# Recognizing a Hydroxybutyrate Oligomer Hydrolase: A Minibinder Case Study

The target is D-(-)-3-hydroxybutyrate oligomer hydrolase from Paraburkholderia, an enzyme that cuts short chains of 3-hydroxybutyrate; the sequence used may be one domain of it. The binder is a minibinder of 65 residues. All structures and binding effects here come from computation; none has been measured.

Target sequence: MDGGRRAHAADVNAIRVNADLHGKPPIIVQGRSDALVPVNHASRAYLAMNSITEGSKSQLVFFEVLNGQHFDAFLGVSGFDTRFIPVHYYNIQALNLMWNHLKGGAALPPSQVIRTVPRGGPAGAAFALTTANLPAIDDPGSDAIQVGTGVVNVPK

Starting design: SRPPAIEVEIHPLGGGNSMVIIFGDESLDAVEEDYRNVLEQMLARSPRDPFLRAQVAEARRKAAN

Folding the sequences together gives this model.
Amino acid sequence: MDGGRRAHAADVNAIRVNADLHGKPPIIVQGRSDALVPVNHASRAYLAMNSITEGSKSQLVFFEVLNGQHFDAFLGVSGFDTRFIPVHYYNIQALNLMWNHLKGGAALPPSQVIRTVPRGGPAGAAFALTTANLPAIDDPGSDAIQVGTGVVNVPK
Amino acid sequence: SRPPAIEVEIHPLGGGNSMVIIFGDESLDAVEEDYRNVLEQMLARSPRDPFLRAQVAEARRKAAN
Repeated sequence: MDGGRRAHAADVNAIRVNADLHGKPPIIVQGRSDALVPVNHASRAYLAMNSITEGSKSQLVFFEVLNGQHFDAFLGVSGFDTRFIPVHYYNIQALNLMWNHLKGGAALPPSQVIRTVPRGGPAGAAFALTTANLPAIDDPGSDAIQVGTGVVNVPK
Repeated sequence: SRPPAIEVEIHPLGGGNSMVIIFGDESLDAVEEDYRNVLEQMLARSPRDPFLRAQVAEARRKAAN
């Protein structure tokens, strides 16, 4: 933020509010079905702000998890068990991606939609969760999230 | 205390599993200690699902090696 007047008065909050990450490589993980913190008002908005603030210096990546809700603790509730998957699985993966990046210099995968598969089955008795429901974070192909200046194009 | 090489922030509206931010700092050296601390923070929040519990056990095993 180059206004002097605003940047200095809110430096700590401005880092998180204005999406100025000083070129640091954060990973954001958010579920697309999160009804408490909707993606358009949270991670997608943050990505758009960061693109304005940091431009080509940005190392921010965002993994948007299809069928992810706000609380994995409720996945045992009838009707949630069949439709939603545990975002927790991807939080651990993202931590390991950060570890490999910082220790071994591996590039972070680009921002992407993680195209999970719901468990299905009867409500309250969803089919068993397996790795078939939970694809690894990898090369996204057409699921890449495209970031322009102040705009984010997220695959359906 | 020292600035962390890895830090996790869970969205302030209630500590859910979605929206989570993992910050890294390429300039800092305490990566292994911070990784283990953050990993245990995450694993403490695991649901009881058998598939995820197996993932938790594997993650703890790898971090111990």

The starting design sits on the target through two strands, a loop and two helices. Its second strand, binder residues 17 to 23, runs beside a target strand. The backbones of Val20 and Ile22 hydrogen-bond with those of target Val29 and Ile27, while Met19, Ile21 and Ile22 face greasy target side chains. The following loop places Asp25 against target Lys24 and Glu26 against target His101. Helix 1 lays Tyr35, Val38 and Leu39 over target Leu95, and helix 2 presses Phe51 against target Tyr89 and Leu129. On the first strand, Ile6 meets target Met98 and Leu102, and Glu9 forms a salt bridge with target Arg16.

Each variant below is built from the incumbent, the best design so far, and compared with it.

## 1. E7D and F23S

This variant carries two mutations. Glu7, on strand 1, has no steady partner on the target. Phe23, at the end of strand 2, rests its ring on target Arg16 and Pro26.

Predicted binding is sharply reduced, and the starting design remains the incumbent. Asp7 still finds no partner, and Ser23 only grazes target Pro26 and Met98. Nearby, binder Asn17 loses its backbone hydrogen bond to target Asn91. The lost aromatic surface at position 23 is a likely contributor, though the pair was tested together and neither mutation can be blamed alone.

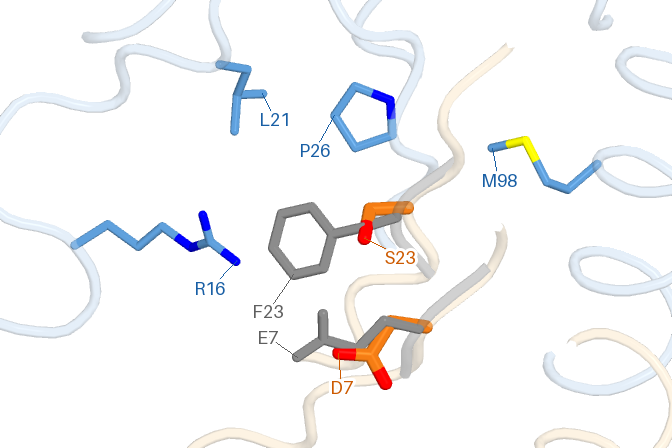
F23S, tested with E7D, beside target Arg16, Leu21, Pro26 and Met98; the old side chain is gray, the new one orange and the target blue. Each close-up shows one of several predicted models, with close polar atoms joined by dashes; the text counts only contacts that most of the models share.

## 2. V38Q

Val38 lies on helix 1, where its small greasy side chain packs against target Leu95. The mutation puts a longer, polar glutamine there.

The predicted effect is strongly negative, so the incumbent stands. The model offers no trustworthy placement for this variant, and its new contacts cannot be read. A plausible reason is that glutamine's polar end is poorly matched to leucine.

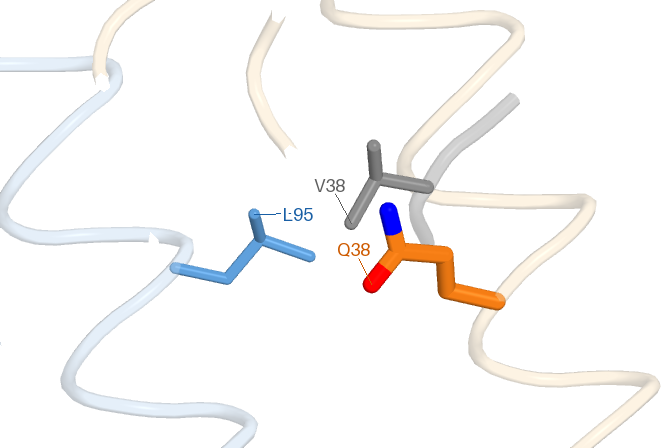
V38Q on helix 1, beside target Leu95.

## 3. G24Y and V31M

Gly24 closes strand 2 and makes only slight contact with the target. Val31, in the loop before helix 1, packs on target Trp99, Leu102 and Lys103. The variant introduces a large aromatic residue at the first position and a longer, flexible greasy one at the second.

Predicted binding drops a long way, and the incumbent is kept. No reliable pose emerges. Both new side chains are bulkier than the old, so crowding is a reasonable inference, but the test does not say which mutation matters more.

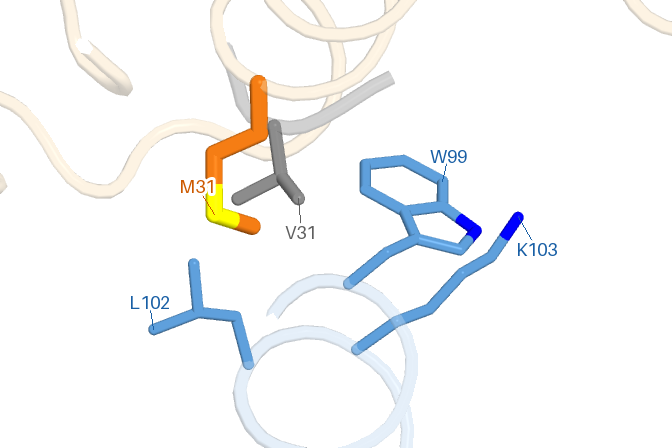
V31M, tested with G24Y, beside target Trp99, Leu102 and Lys103.

## 4. Y35G

Tyr35, on helix 1, packs on target Leu95, Asn96 and Trp99 and also hydrogen-bonds to Asn96. Glycine removes the whole side chain.

This variant is predicted to bind far less well; the incumbent is unchanged. The complex is no longer placed with confidence. Glycine can supply neither the ring nor the hydroxyl group, which probably accounts for much of the loss.

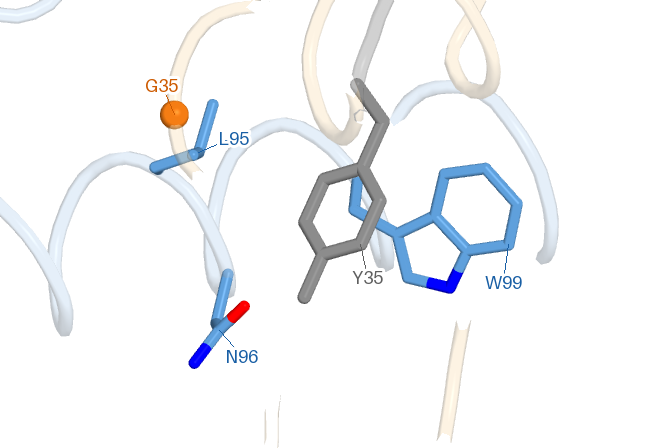
Y35G laid onto the earlier design's pose, beside target Leu95, Asn96 and Trp99.

## 5. A5G

Ala5 sits in the loop leading into strand 1 and makes only glancing contact with target Leu102. The mutation removes a single methyl group.

Small as the change is, predicted binding is heavily reduced, and the incumbent holds. The variant has no dependable pose, and the slight contact at this position does not explain so large an effect. Glycine's greater backbone flexibility may play a part.

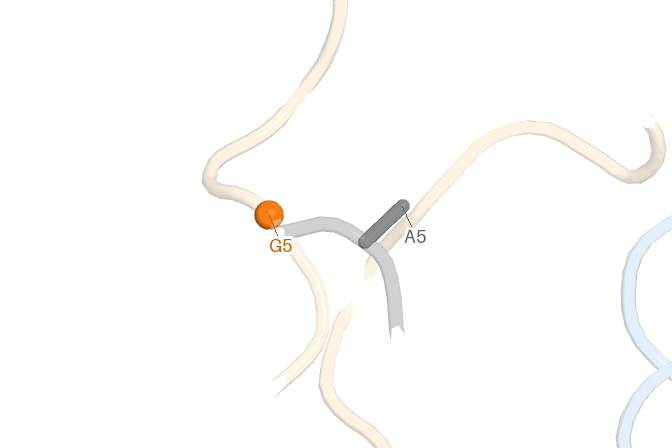
A5G laid onto the earlier design's pose, with no target residue close enough to be drawn.

## 6. I6T

Ile6, on strand 1, packs on target Met98 and Leu102. Threonine is also branched, but it is smaller and carries a hydroxyl group.

The predicted effect is negative by a wide margin, and the incumbent carries on. Again the model gives no pose firm enough to interpret. The likely cost is greasy surface, since threonine offers less of it to methionine and leucine.

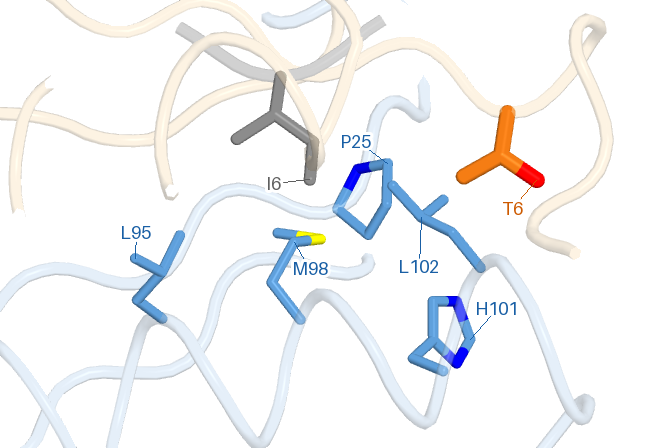
I6T laid onto the earlier design's pose, beside target Pro25, Leu95, Met98, His101 and Leu102.

## 7. E26S and F51M

Glu26, in the loop after strand 2, packs on target Pro25 and Leu102 and hydrogen-bonds to His101. Phe51, on helix 2, lays its ring over target Tyr89, Leu129, Thr130, Thr131 and Leu134. The variant shortens the first side chain and swaps the second for a flexible, non-aromatic one.

Predicted binding falls steeply, leaving the incumbent in place. Ser26 has no steady contact, and Met51 keeps only Tyr89 and Leu134. Binder Gln55 gains target Ile92, but Ile6 loses Met98. Reduced contact at both mutated positions fits the result, without dividing the blame between them.

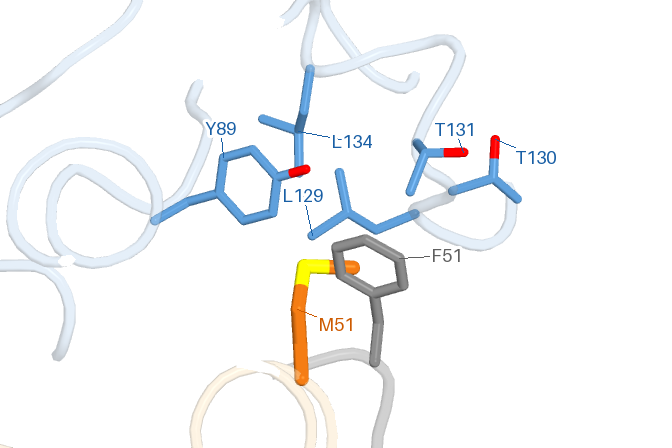
F51M, tested with E26S, beside target Tyr89, Leu129, Thr130, Thr131 and Leu134.

## 8. L13F

Leu13, near the end of strand 1, packs on target Val37. The mutation replaces it with a larger, aromatic side chain.

The variant is predicted to be much weaker, and the incumbent remains. Phe13 does touch more of the target, reaching Ala42 as well as Val37, but the binder shifts. Ser18 then loses its side-chain hydrogen bonds to Asp34 and to the backbone of Gly31. The extra bulk may be what displaces the binder, at the expense of contacts elsewhere.

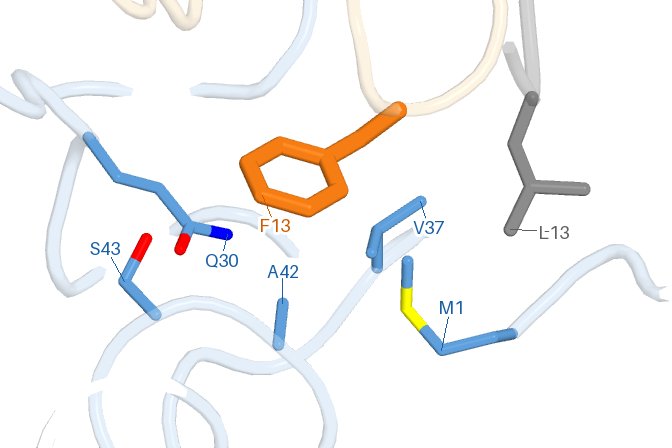
L13F, with the old binder laid onto the new pose, beside target Met1, Gln30, Val37, Ala42 and Ser43.

## 9. E32A

Glu32, at the start of helix 1, packs on target Trp99. Alanine is smaller and uncharged.

Predicted binding is greatly reduced; the incumbent is retained. Locally this is a surprise, because Ala32 touches target Leu102 and Lys103 in addition to Trp99. The losses lie elsewhere: Leu13 leaves Val37, and Ser18 leaves Gln30. The contacts at the mutated position do not explain the outcome, although the loss of a negative charge may matter.

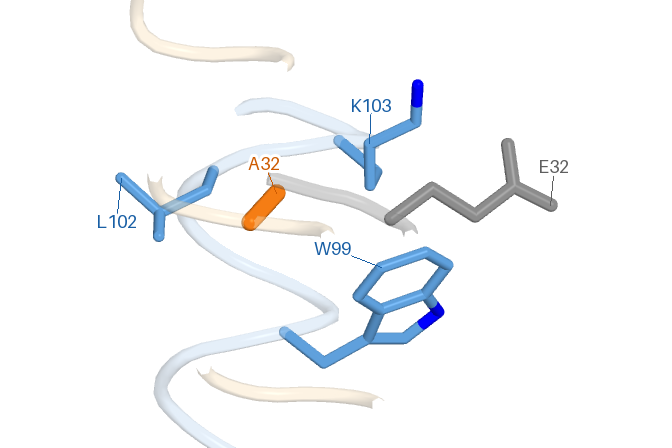
E32A, with the old binder laid onto the new pose, beside target Trp99, Leu102 and Lys103.

## 10. S18E

Ser18, on strand 2, is well connected. It packs on target Gln30 and Val87, its side chain hydrogen-bonds to Asp34 and to the backbone of Gly31, and its backbone bonds to His70. Glutamate is longer and negatively charged.

Predicted binding is improved, and this variant becomes the incumbent. Glu18 gives up those contacts and packs on target His70 instead. Around it, binder Gly16 takes up a backbone hydrogen bond with His70, Glu7 gains a salt bridge with Arg16, and His11 packs on Ile15. A negative charge beside histidine, which can carry a positive one, is a plausible advantage.

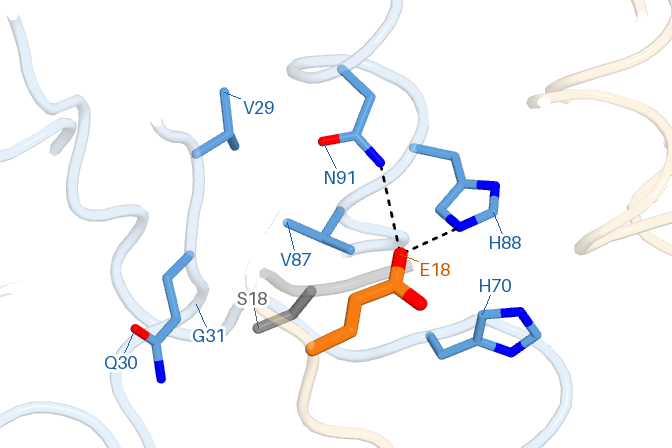
S18E on strand 2, beside target Val29, Gln30, Gly31, His70, Val87, His88 and Asn91.

## 11. V20N and V31I

Starting now from the design with Glu18, this variant alters two greasy positions. Val20, on strand 2, pairs its backbone with target Val29 and packs on Asn91. Val31 packs on target Trp99, Leu102 and Lys103. One becomes polar, the other slightly larger.

The predicted effect is strongly negative, and the Glu18 design stays the incumbent. Both new residues keep their predecessors' contacts, yet the pose shifts: His11 moves from Ile15 to Ala42 and Ser43, and Gly16 loses its bond with His70. Local contacts therefore do not explain the drop. Asparagine's polarity in the strand is one possible cause, but the two mutations are not separated.

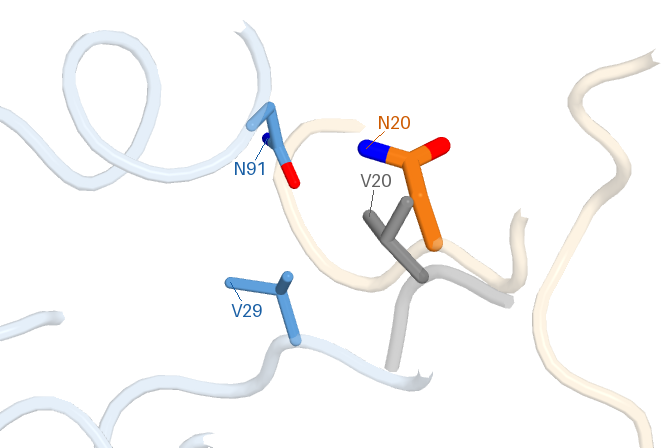
V20N, tested with V31I, beside target Val29 and Asn91.

## 12. P50L and V56D

Both mutations fall on helix 2. Pro50 has no steady contact with the target, and Val56 only brushes Ile92. Leucine is more flexible than proline, while aspartate brings a charge in place of a greasy side chain.

Predicted binding is sharply reduced and the incumbent is untouched. No pose can be trusted here, so the contacts give no explanation. A charge placed near isoleucine is a possible penalty, but the effect belongs to the pair.

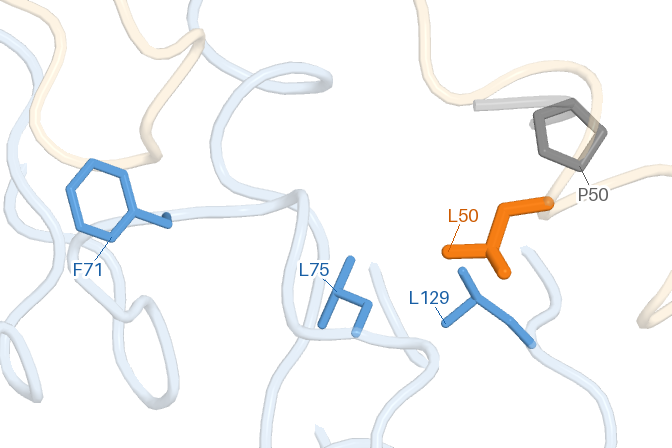
P50L, tested with V56D, beside target Phe71, Leu75 and Leu129.

## 13. E18V and F23R

Glu18 packs on target His70. Phe23 now covers target Arg16, Leu21 and Pro26. The variant makes position 18 greasy and position 23 positively charged.

This combination is predicted to bind much more weakly, and the incumbent keeps its place. Val18 merely skims Val29, Arg23 has no steady partner, and the shifted pose costs Met19 its contact with Tyr46 and Glu26 its hydrogen bond to Gln59. An arginine facing target Arg16 would be repelled, a likely but unisolated part of the loss.

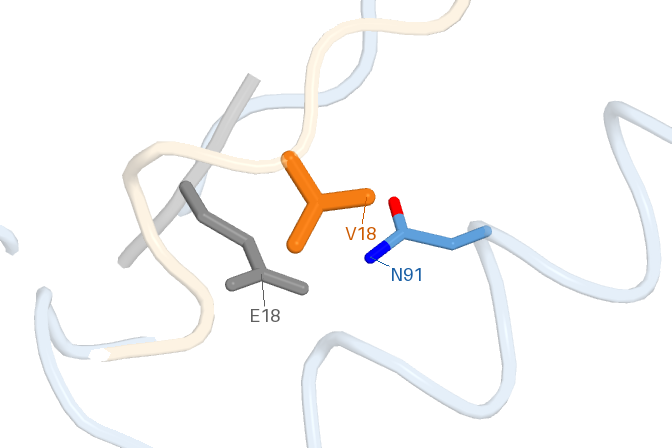
E18V, tested with F23R, with the old binder laid onto the new pose, beside target Asn91.

## 14. E18Q

The same glutamate, packed on target His70, is now changed alone. Glutamine has nearly the same size and shape but no charge.

Predicted binding is far lower, so Glu18 stays in the incumbent. Gln18 leaves His70 and pairs its backbone with that of Val29 as the pose shifts. Ile6 loses Met98, and Gly16 loses its bond with His70. With size almost constant, the missing negative charge is the simplest explanation.

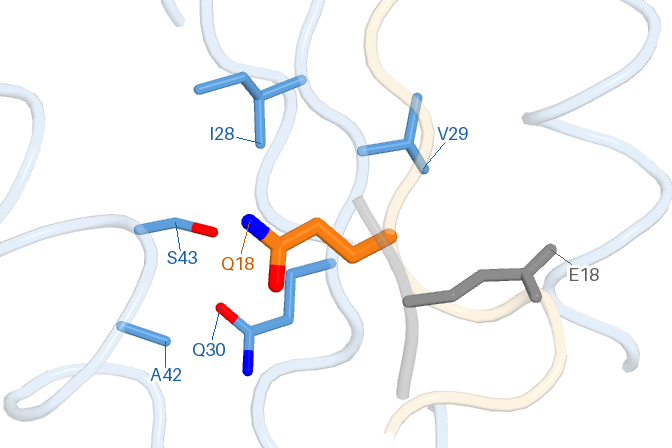
E18Q, with the old binder laid onto the new pose, beside target Ile28, Val29, Gln30, Ala42 and Ser43.

## 15. E9W

Glu9, on strand 1, forms a salt bridge with target Arg16. Tryptophan is bulky, aromatic and uncharged.

The predicted effect is negative and large; the incumbent persists. Trp9 finds no steady partner. His11 trades Ile15 for Val37, and Asn17 forms new hydrogen bonds with Gln69 and His70, but these gains do not compensate. Losing a charge that suits arginine probably contributes.

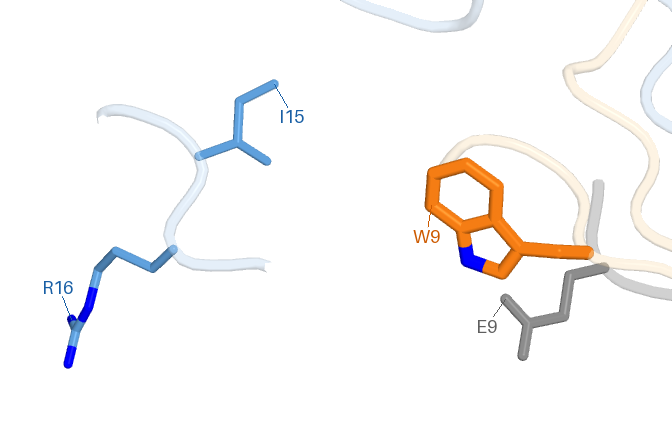
E9W on strand 1, beside target Ile15 and Arg16.

## 16. E7D

In the current incumbent, Glu7 forms a salt bridge with target Arg16. Aspartate keeps the charge on a shorter side chain.

Predicted binding is much reduced, and the incumbent is not replaced. Asp7 has no steady contact, while His11 and Met19 both lose Ile15. The shorter reach may explain the broken salt bridge. It cannot be the whole story, because the first variant carried this mutation when Glu7 had no partner to lose.

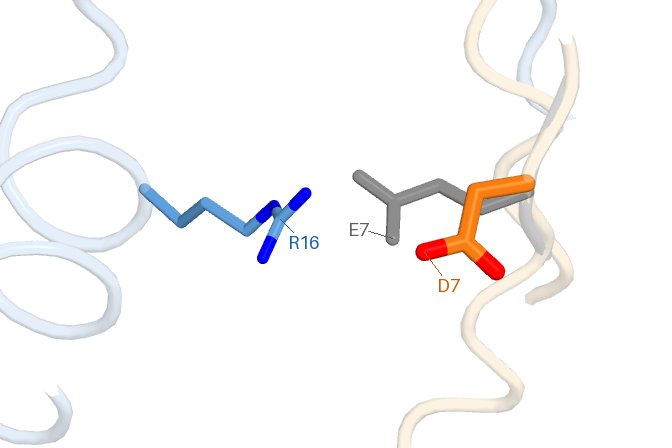
E7D on strand 1, beside target Arg16.

## 17. H11L

His11, on strand 1, packs on target Ile15. Leucine is greasier and lacks the ring.

Predicted binding suffers badly, and the incumbent endures. Leu11 touches nothing steadily, despite a greasy neighbor that might seem to suit it. Glu7 and Glu9 both lose their salt bridges with Arg16, and Gly16 loses its bond with His70. The wider disturbance fits the outcome, though the contacts do not show why leucine causes it.

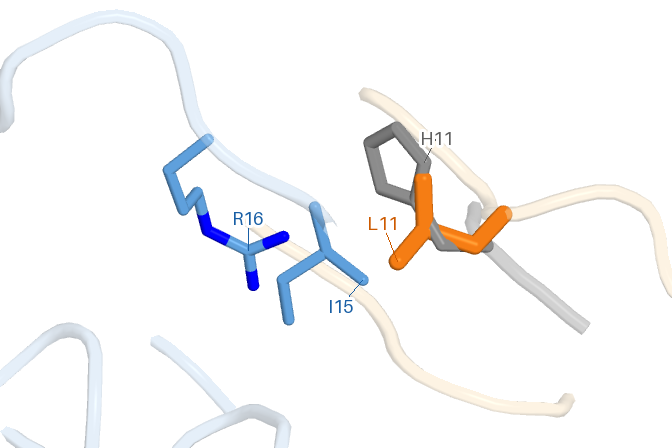
H11L on strand 1, beside target Ile15 and Arg16.

## 18. P12D and V31T

Pro12, on strand 1, has no steady contact with the target. Val31 packs on target Trp99, Leu102 and Lys103. The variant places a negative charge at the first position and a polar side chain of similar size at the second.

Predicted binding is improved, and this variant becomes the incumbent. Asp12 still touches nothing, and Thr31 only grazes Trp99. Its neighbors do more: Asp29 forms a salt bridge with Lys103, while Ala30 and Ile6 pack on Trp99. The salt bridges of Glu7 and Glu9 with Arg16 disappear, as does His11's contact with Ile15. The new contacts near Thr31 may outweigh those losses, but the credit cannot be divided between the two mutations.

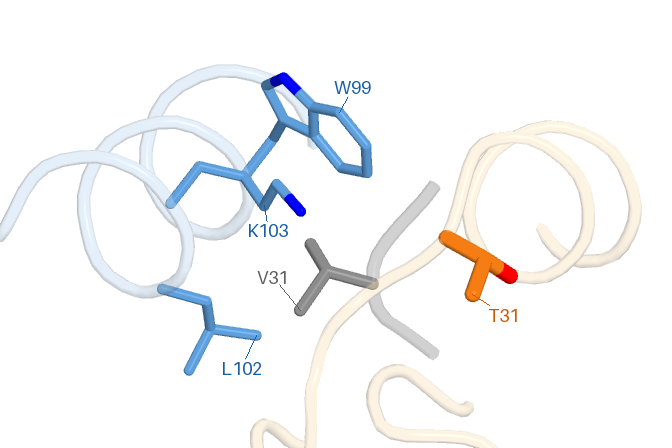
V31T, tested with P12D, beside target Trp99, Leu102 and Lys103.

## The final design

The best design overall combines S18E, P12D and V31T. Its predicted binding is far better than that of the starting design, and its interface is modelled with confidence. Glu18 now also hydrogen-bonds to target His88, and Glu26 to both Gln59 and His101.

Final design: SRPPAIEVEIHDLGGGNEMVIIFGDESLDATEEDYRNVLEQMLARSPRDPFLRAQVAEARRKAAN

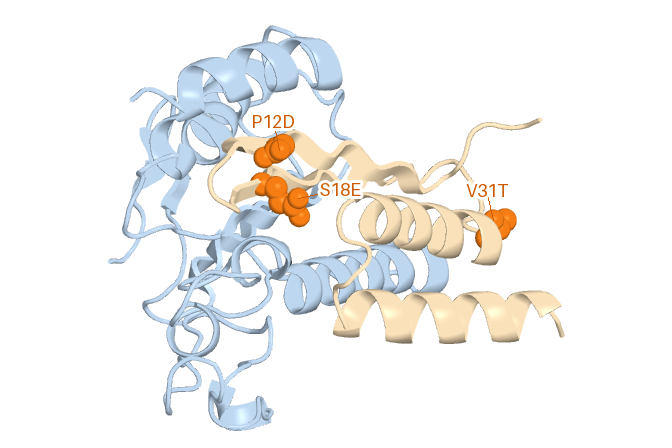
The whole final complex, with the target pale blue, the binder pale orange and the side chains that differ from the start shown as orange spheres.

## What this target wants from a binder

The predictions favor a greasy central strand beside target residues 26 to 31, with Met19, Val20, Ile21 and Ile22 in place and an aromatic residue at 23. Both replacements of Phe23 fared badly, though always with a partner mutation. At 18, next to His70 and His88, they favor a negative charge: glutamate surpasses serine, and the neutral glutamine loses much of the predicted binding.

Around target Leu95, Met98, Trp99 and Leu102, the binder needs greasy or aromatic side chains: isoleucine at 6, tyrosine at 35 and valine at 38. Phe51 appears to serve helix 2 in the same way, but it was tested only alongside E26S. In the loop, acidic residues at 25, 26 and 29 suit target Lys24, His101 and Lys103. Threonine at 31 is acceptable together with Asp12; methionine and isoleucine there appeared only in weaker pairs.

Strand 1 calls for restraint. Glu7, Glu9, His11 and Leu13 are best left alone, even though the final design does without the Arg16 salt bridges, so those contacts are not the full reason. Ala5 and Glu32 also resist change for reasons the contacts leave open. What the predictions advise against is polar substitution on the greasy face, loss of charge at 18, and added bulk where the fit is already close.